The target is small ribosomal subunit protein bS20 from an Acidobacteriota bacterium.

Target sequence: MPNVKSAEKRMRQNVRRRSNNRRRRSEMRTEIKRFRQLLSDKKVDDARDVLKGVYSVIDRTAQHGVIHSNTAARYKSRLAKHLNESAS

Starting minibinder sequence: MSEEEKIQKLLEKGKEIYKEFEELKKVFPSLSKEEKKKRYQEIEKKFDQVVAEYYKSKSPEEKKELKKLIRKLYDEEDKLMMDLIDVQ

Predicted complex (target, then binder):
């Protein structure tokens, strides 16, 4: 009966997929936290310098389907707005 | 309505939004993923209306306190965003 072997393969793929998704969310969270900490420390120029890298991580996270594309756009927009108010 | 009265009303609305952030922060951990997204987007929309009206004002000196409050509101918004990421 091939169905047992196919189900086992599918379960292993699901475990790997969930692990990768948690890793990608964690990476995204870490980069946003770094940016946020720089703003909290009043290091606005440093926060500006890392923002492109933060966008890249958010975009990759959306490309892998971990978050929806409009969620990614929303996060990027809100971080940019926070930077702009901190700089002015 | 005078420009000063408009700015004072915006300041009052911003203070109401700040209280709403503090109340939401208390319940946010117990909300479902979809409720978190909904509540975050609702308060984000209210905040954006205040920011939009703030930028229409031509009186920088009169809106000094509102500018300070807006910076605090971005700090509170980012805290909720970090929590929302953890449940993605």

Every structure and binding outcome here is a computational prediction, and none comes from an assay.

## Mutant 1

What verdict describes the predicted effect of E44A+M82D on binding? Decline, and a steep one. In the starting binder, E44 forms salt bridges with target R74 and R78, while M82 rests against target R29, I32, K33 and R36. The mutant cannot be placed reliably. Alanine removes a charge pairing and aspartate puts charge beside hydrocarbon, so either could be responsible. The starting design remains the incumbent, the best so far.

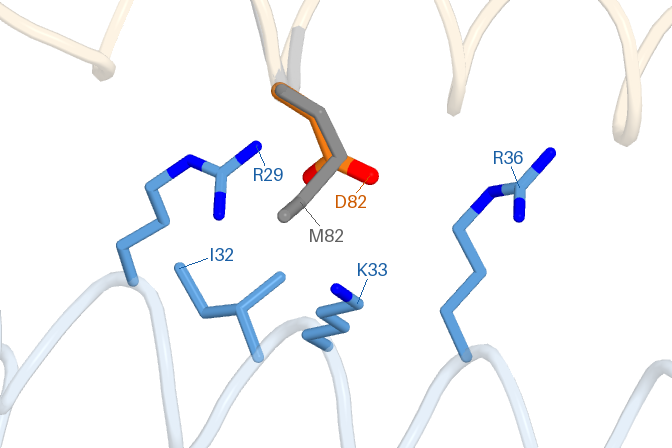
Binder M82D is overlaid on the earlier pose, with the old side chain gray, the new one orange, and target R29, I32, K33 and R36 blue. Each close-up shows one of several predicted models, with close polar atoms joined by dashes; the text follows the consensus of the predictions, so the two can differ.

## Mutant 2

If the incumbent acquires D48Y+R71K, which way does predicted binding move? Sharply downward, so neither mutation is kept. Binder D48 pairs with target R78 and K81, and binder R71 hydrogen-bonds to the target backbone at E85 and S88. No convincing complex emerges, perhaps because tyrosine lacks the charge or lysine lacks arginine's reach.

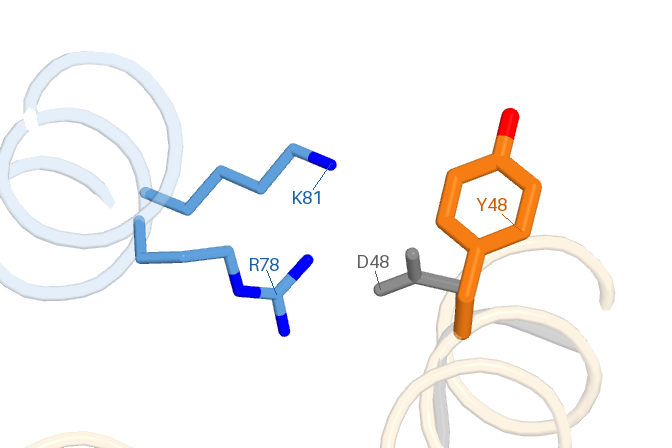
Binder D48Y is laid onto the earlier pose beside target R78 and K81.

## Mutant 3

Following K67N+I70K+Y74A+K79W, how does the binder compare with the incumbent? It is predicted to bind far worse and is dropped. In the binder's third helix, Y74 lies against target K81, H82 and E85, and I70 also meets target E85. Binder K67 and K79 only graze the target. Losing the ring or charging position 70 may undo the packing, but the mutant's placement is too uncertain to tell.

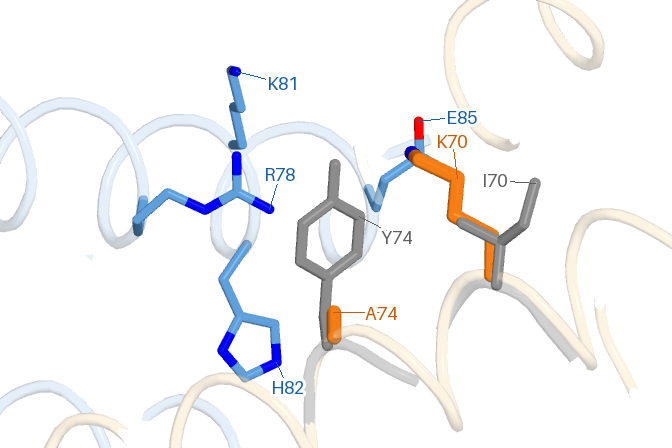
Binder Y74A+I70K is overlaid on the earlier pose near target R78, K81, H82 and E85.

## Mutant 4

Is Q41D+E77Y beneficial, detrimental or neutral? Detrimental in the prediction, though less severely than the preceding mutants, and the incumbent stays. Binder Q41 leans on target R74, and binder E77 makes a salt bridge with target R78. The new contacts are uncertain, but an acid gained at 41 apparently cannot replace the one lost at 77.

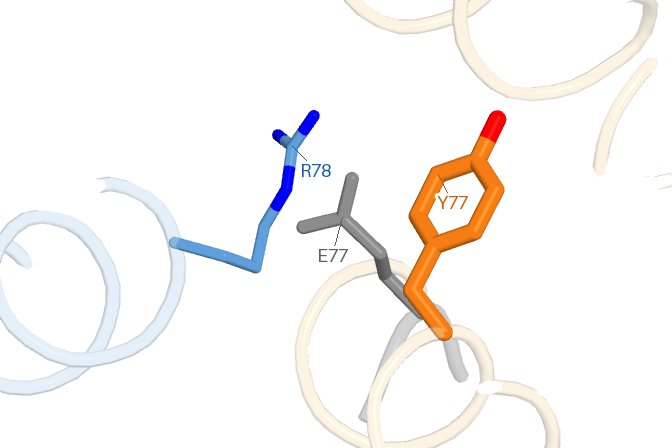
Binder E77Y is shown with target R78.

## Mutant 5

Would ordering D75S+M82P give us a better binder? No, we would expect a much worse one. The incumbent's D75 hydrogen-bonds to target H82, and its M82 covers the patch around target I32. Serine may fall short of the histidine, while proline removes methionine's reach and tends to disrupt a helix. The mutant has no dependable pose and is set aside.

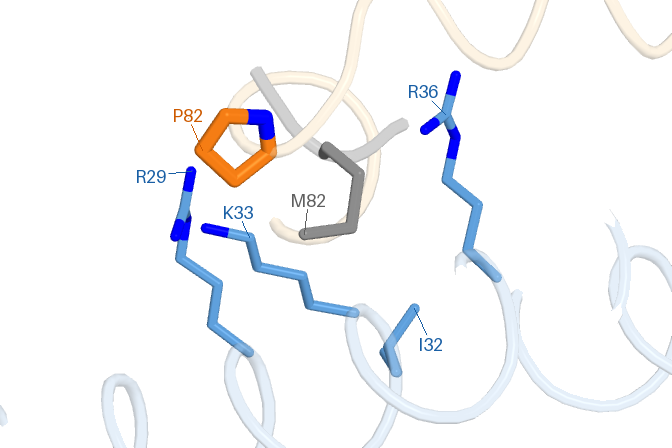
Binder M82P is laid onto the earlier pose near target R29, I32, K33 and R36.

## Mutant 6

What does I70V+D78E bring for predicted binding? Decline, large enough to rule it out. Binder I70 touches target E85, while binder D78 sits against target R36 and H82 and hydrogen-bonds to the histidine. Each mutation changes a side chain by just one carbon, yet no reliable complex results. The contacts do not explain so large a loss.

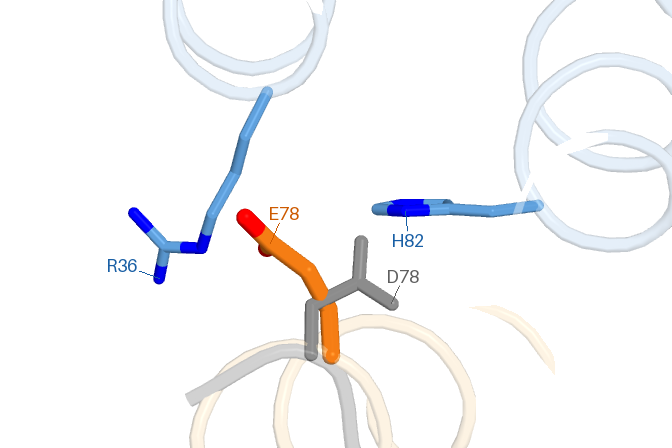
Binder D78E is overlaid on the earlier pose beside target R36 and H82.

## Mutant 7

Suppose the incumbent takes on Y40N+D48Y: where does binding go? Far downward, by prediction, and the incumbent holds. Binder Y40 only brushes target R74 and R78, whereas binder D48 forms salt bridges with target R78 and K81. Both mutants carrying D48Y lack a settled pose, which suggests that the acid matters, although neither tests it alone.

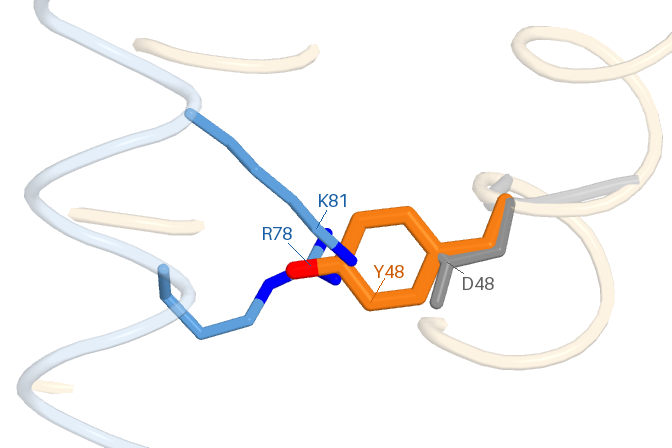
Binder D48Y appears on the earlier pose with target R78 and K81.

## Mutant 8

After D48N+R71E+Y74E+M82D, how does the binder measure up to the incumbent? Its computed binding is much weaker, and it is discarded. The mutations neutralize the acid facing target R78 and K81, put acids near target E85, and replace the methionine against target I32 with a charge. Repulsion and lost packing are both plausible, with no trustworthy structure to separate them.

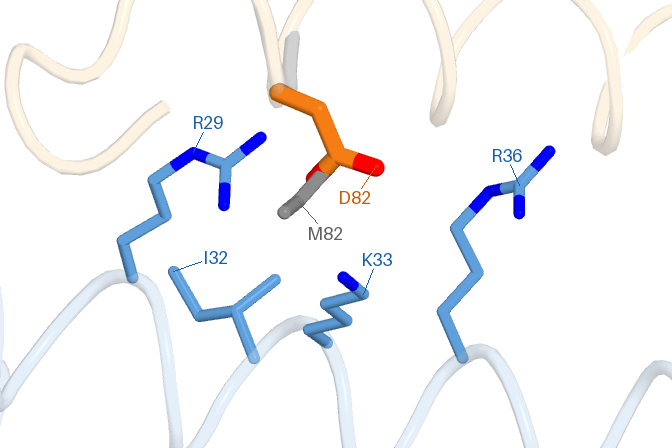
Binder M82D appears on the earlier pose with target R29, I32, K33 and R36.

## Mutant 9

Which label fits K56S+D78M: beneficial, detrimental or neutral? Beneficial, according to the prediction, and this becomes the incumbent. Binder position 56 has no steady target contact before or after. Binder M78 gives up aspartate's hydrogen bond to target H82, but still lies against target R36 and H82 and now reaches F35 and L79.

Elsewhere, binder K67 gains a hydrogen bond to target S88, binder K79 settles against target R36, and binder M81 gains a backbone hydrogen bond with target Y75. The likeliest reading is that a flexible nonpolar chain reaches a hydrophobic patch that suits neither aspartate nor glutamate, though K56S may contribute.

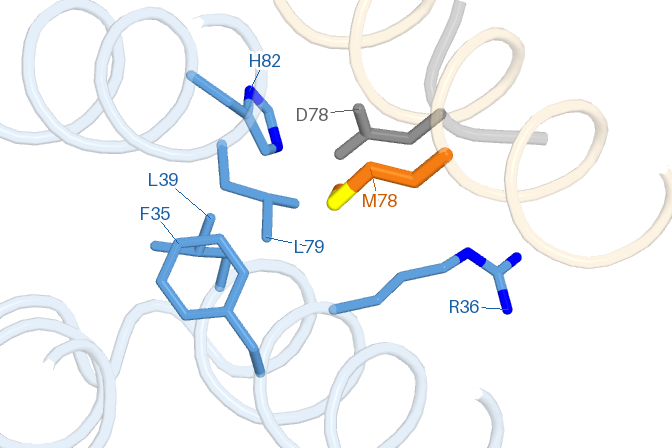
Binder D78M is shown among target F35, R36, L39, L79 and H82.

## Mutant 10

Would Q41D+F47A+Y74F+I85D be a better binder to order? No, it is predicted to be far worse, so we keep the incumbent. There, binder I85 nestles against target M28 and the neighboring R25 and R29, packing that aspartate probably cannot supply. The other mutations alter contacts with target R74, the edge of R78, and the surface around H82. Without a credible pose, the cause stays open.

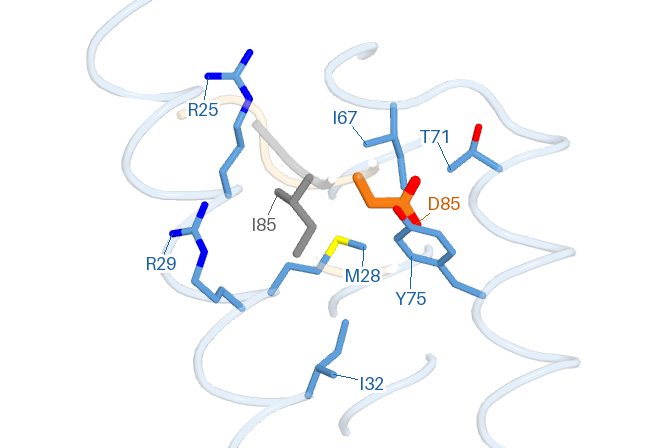
Binder I85D is overlaid on the earlier pose among target residues including R25, M28, R29 and Y75.

## Mutant 11

What verdict sums up R71L+Y74M? Improvement in predicted binding, and both mutations are carried forward. Binder R71 had a hydrogen bond to the backbone of target S88, whereas L71 rests on target E85. Binder M74 keeps tyrosine's contacts with target K81 and H82 and trades E85 for R78.

The neighbors adjust too. Binder F47 and Y55 gain packing against target R78 and E85, respectively, and binder D48 gains a salt bridge to target R74. Binder I70 leaves target E85, and binder M81 loses target L79 and its hydrogen bond with target Y75. Leucine and methionine may together fit better along the hydrocarbon stems of the target's charged side chains.

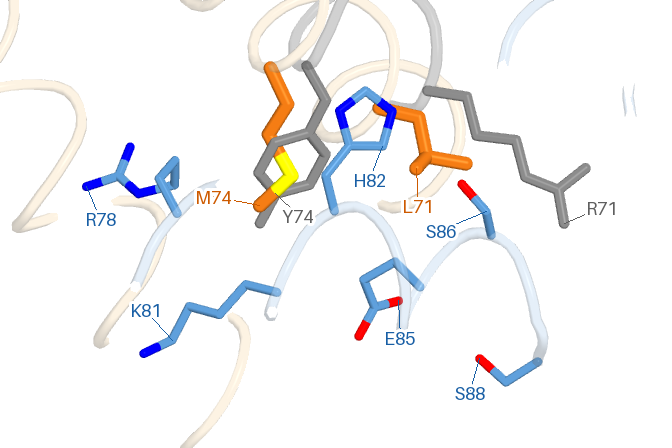
Binder Y74M+R71L is shown with target R78, K81, H82, E85, S86 and S88.

## Mutant 12

If we add Y55F+K67R+K79T+M82I, in which direction does binding move? A long way down in the prediction, so none is retained. The incumbent's Y55 and K67 hydrogen-bond to the target's end, around E85 and S88, while its K79 and M82 lie near target R36 and I32.

The mutant is modelled in a different pose. Binder F55 meets target M11, R12 and V15, binder R67 pairs with target E8, binder T79 has no steady partner, and binder I82 just skims target V66. Losing tyrosine's hydroxyl or methionine's shape may weaken the original site, and fresh contacts elsewhere need not mean progress.

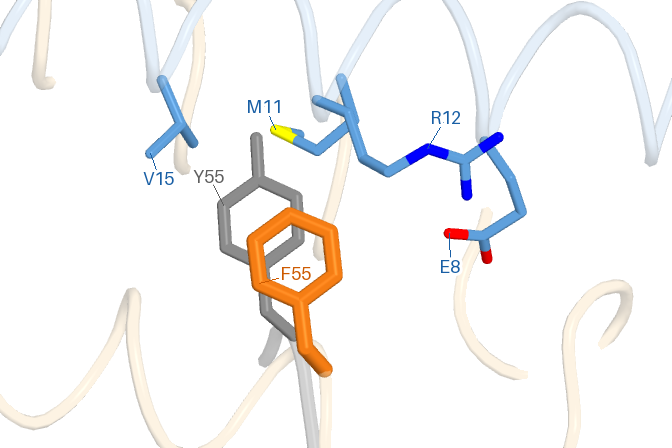
Binder Y55F is shown near target E8, M11, R12 and V15, with the old binder laid onto the new pose.

## Mutant 13

With D48I+M82E, how does the binder stand against the incumbent? It is expected to bind much less well and is rejected. Isoleucine cannot keep binder D48's salt bridges to target R74 and R78. Glutamate roughly matches binder M82 in length but brings charge toward target I32. No pose is secure, possibly because each site receives the chemistry that suits the other.

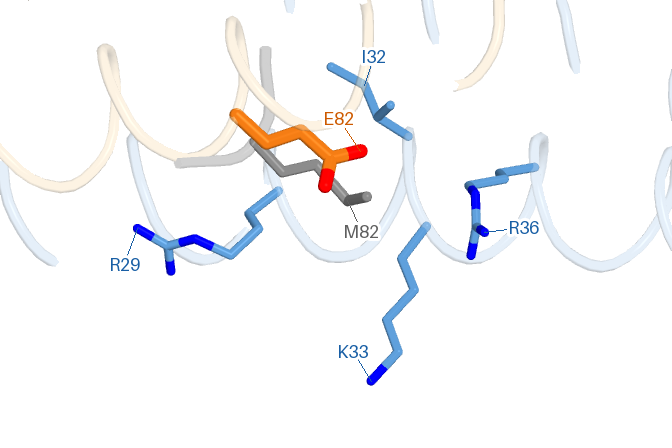
Binder M82E is laid onto the earlier pose beside target R29, I32, K33 and R36.

## Mutant 14

Should we call E44A+E77K beneficial, detrimental or neutral? Strongly detrimental to computed binding, leaving the incumbent in place. Binder E44 pairs with target R74 and R78, and binder E77 also pairs with R78. Removing one acid and reversing the other probably turns attraction into repulsion, although the mutant's own contacts are unresolved.

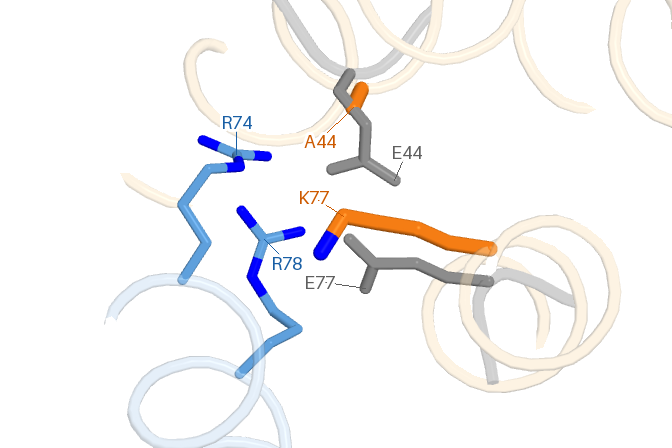
Binder E77K+E44A is overlaid on the earlier pose with target R74 and R78.

## Mutant 15

Would an order for M74V+L84F+I85M+D86P get us a better binder? No, a far worse one is predicted, and we pass it over. Valine shortens binder M74, which spans target R78, K81 and H82. Binder L84 scarcely meets target Y75, but binder I85 fits against target M28 and its neighbors. Proline removes binder D86's salt bridge to target R29 and may fray the helix. Any of these could explain why no clear pose appears.

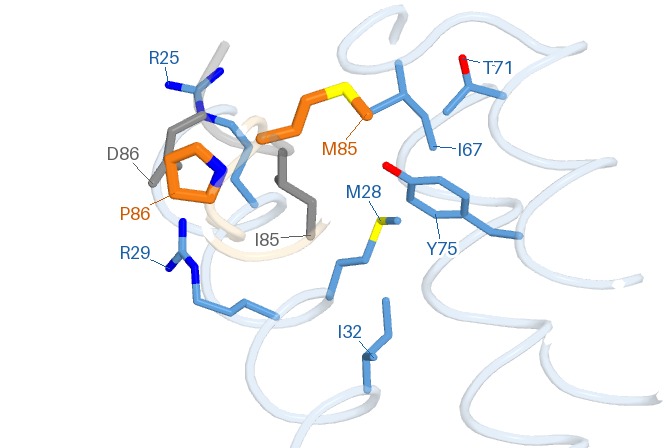
Binder I85M+D86P is laid onto the earlier pose near target residues including R25, M28, R29 and Y75.

## Mutant 16

Which word captures the consequence of D75L+L84R? Decline, a large one in predicted binding, so the incumbent is unchanged. Its D75 forms a salt bridge with target R36, which leucine cannot do. Its L84 lightly touches target Y75, and arginine there adds positive charge near an already basic surface. Poorer charge matching is a reasonable guess, given no reliable structure.

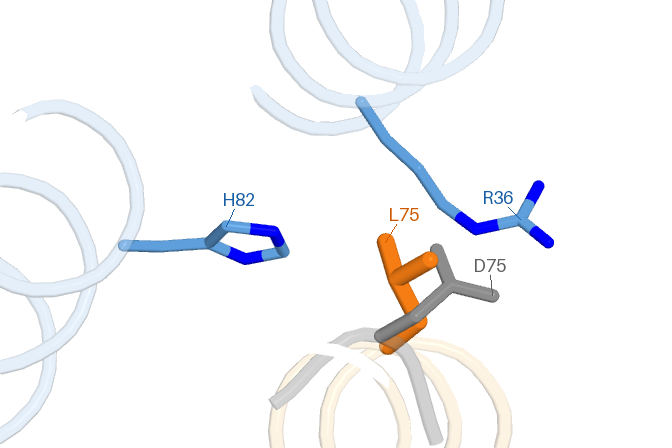
Binder D75L appears on the earlier pose beside target R36 and H82.

## Mutant 17

Were the incumbent to acquire F47Y+S59D+K63R+V87A, which way would binding move? Upward, the prediction says, and all four are kept. Binder Y47 makes only glancing contact with target R78, where F47 had packed, and the other mutated positions have no steady target contact before or after.

Binder E44 gains packing with target R78, binder L71 reaches target S86, and binder M74 shifts from target R78 to E85. Binder D48 loses its salt bridge to target R74, and binder Y55 its packing with target E85. The effect may be indirect, since these contacts do not clearly explain it.

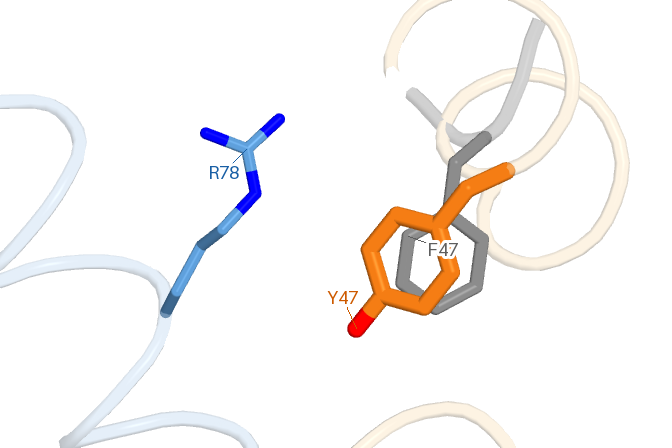
Binder F47Y is shown beside target R78.

## What the target wants

The best design is mutant 17, which combines K56S+D78M, R71L+Y74M and F47Y+S59D+K63R+V87A. It is predicted to bind far better than the start, with a confidently modelled interface.

Final sequence: MSEEEKIQKLLEKGKEIYKEFEELKKVFPSLSKEEKKKRYQEIEKKYDQVVAEYYSSKDPEERKELKKLILKLMDEEMKLMMDLIDAQ

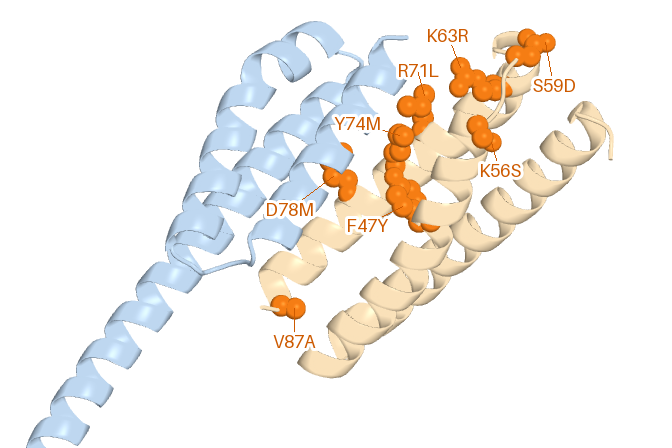
The final complex shows the target in pale blue, the binder in pale orange, and side chains that differ from the start as orange spheres.

The predictions favor a nonpolar stripe along the binder's third helix. Binder L71 and M74 cover the target from K81 to S86, and binder M78 reaches target I32, F35 and L79. Binder M81, M82 and I85 continue across target Y75, I32 and M28. Even this highly charged target appears to reward hydrophobic packing.

Around that stripe, they favor acids facing arginines: binder E44, D48 and E77 around target R78, with E44 also serving R74, binder D75 at target R36, and binder D86 at target R29. Hydrogen-bond donors hold the target's end, with binder Y54 and Y55 at target E85 and binder K67 at target S88.

They disfavor removing those acids, charging binder positions 74, 82 or 85, and placing proline in the third helix. Because every mutant combines mutations, each of these preferences is an inference from grouped changes.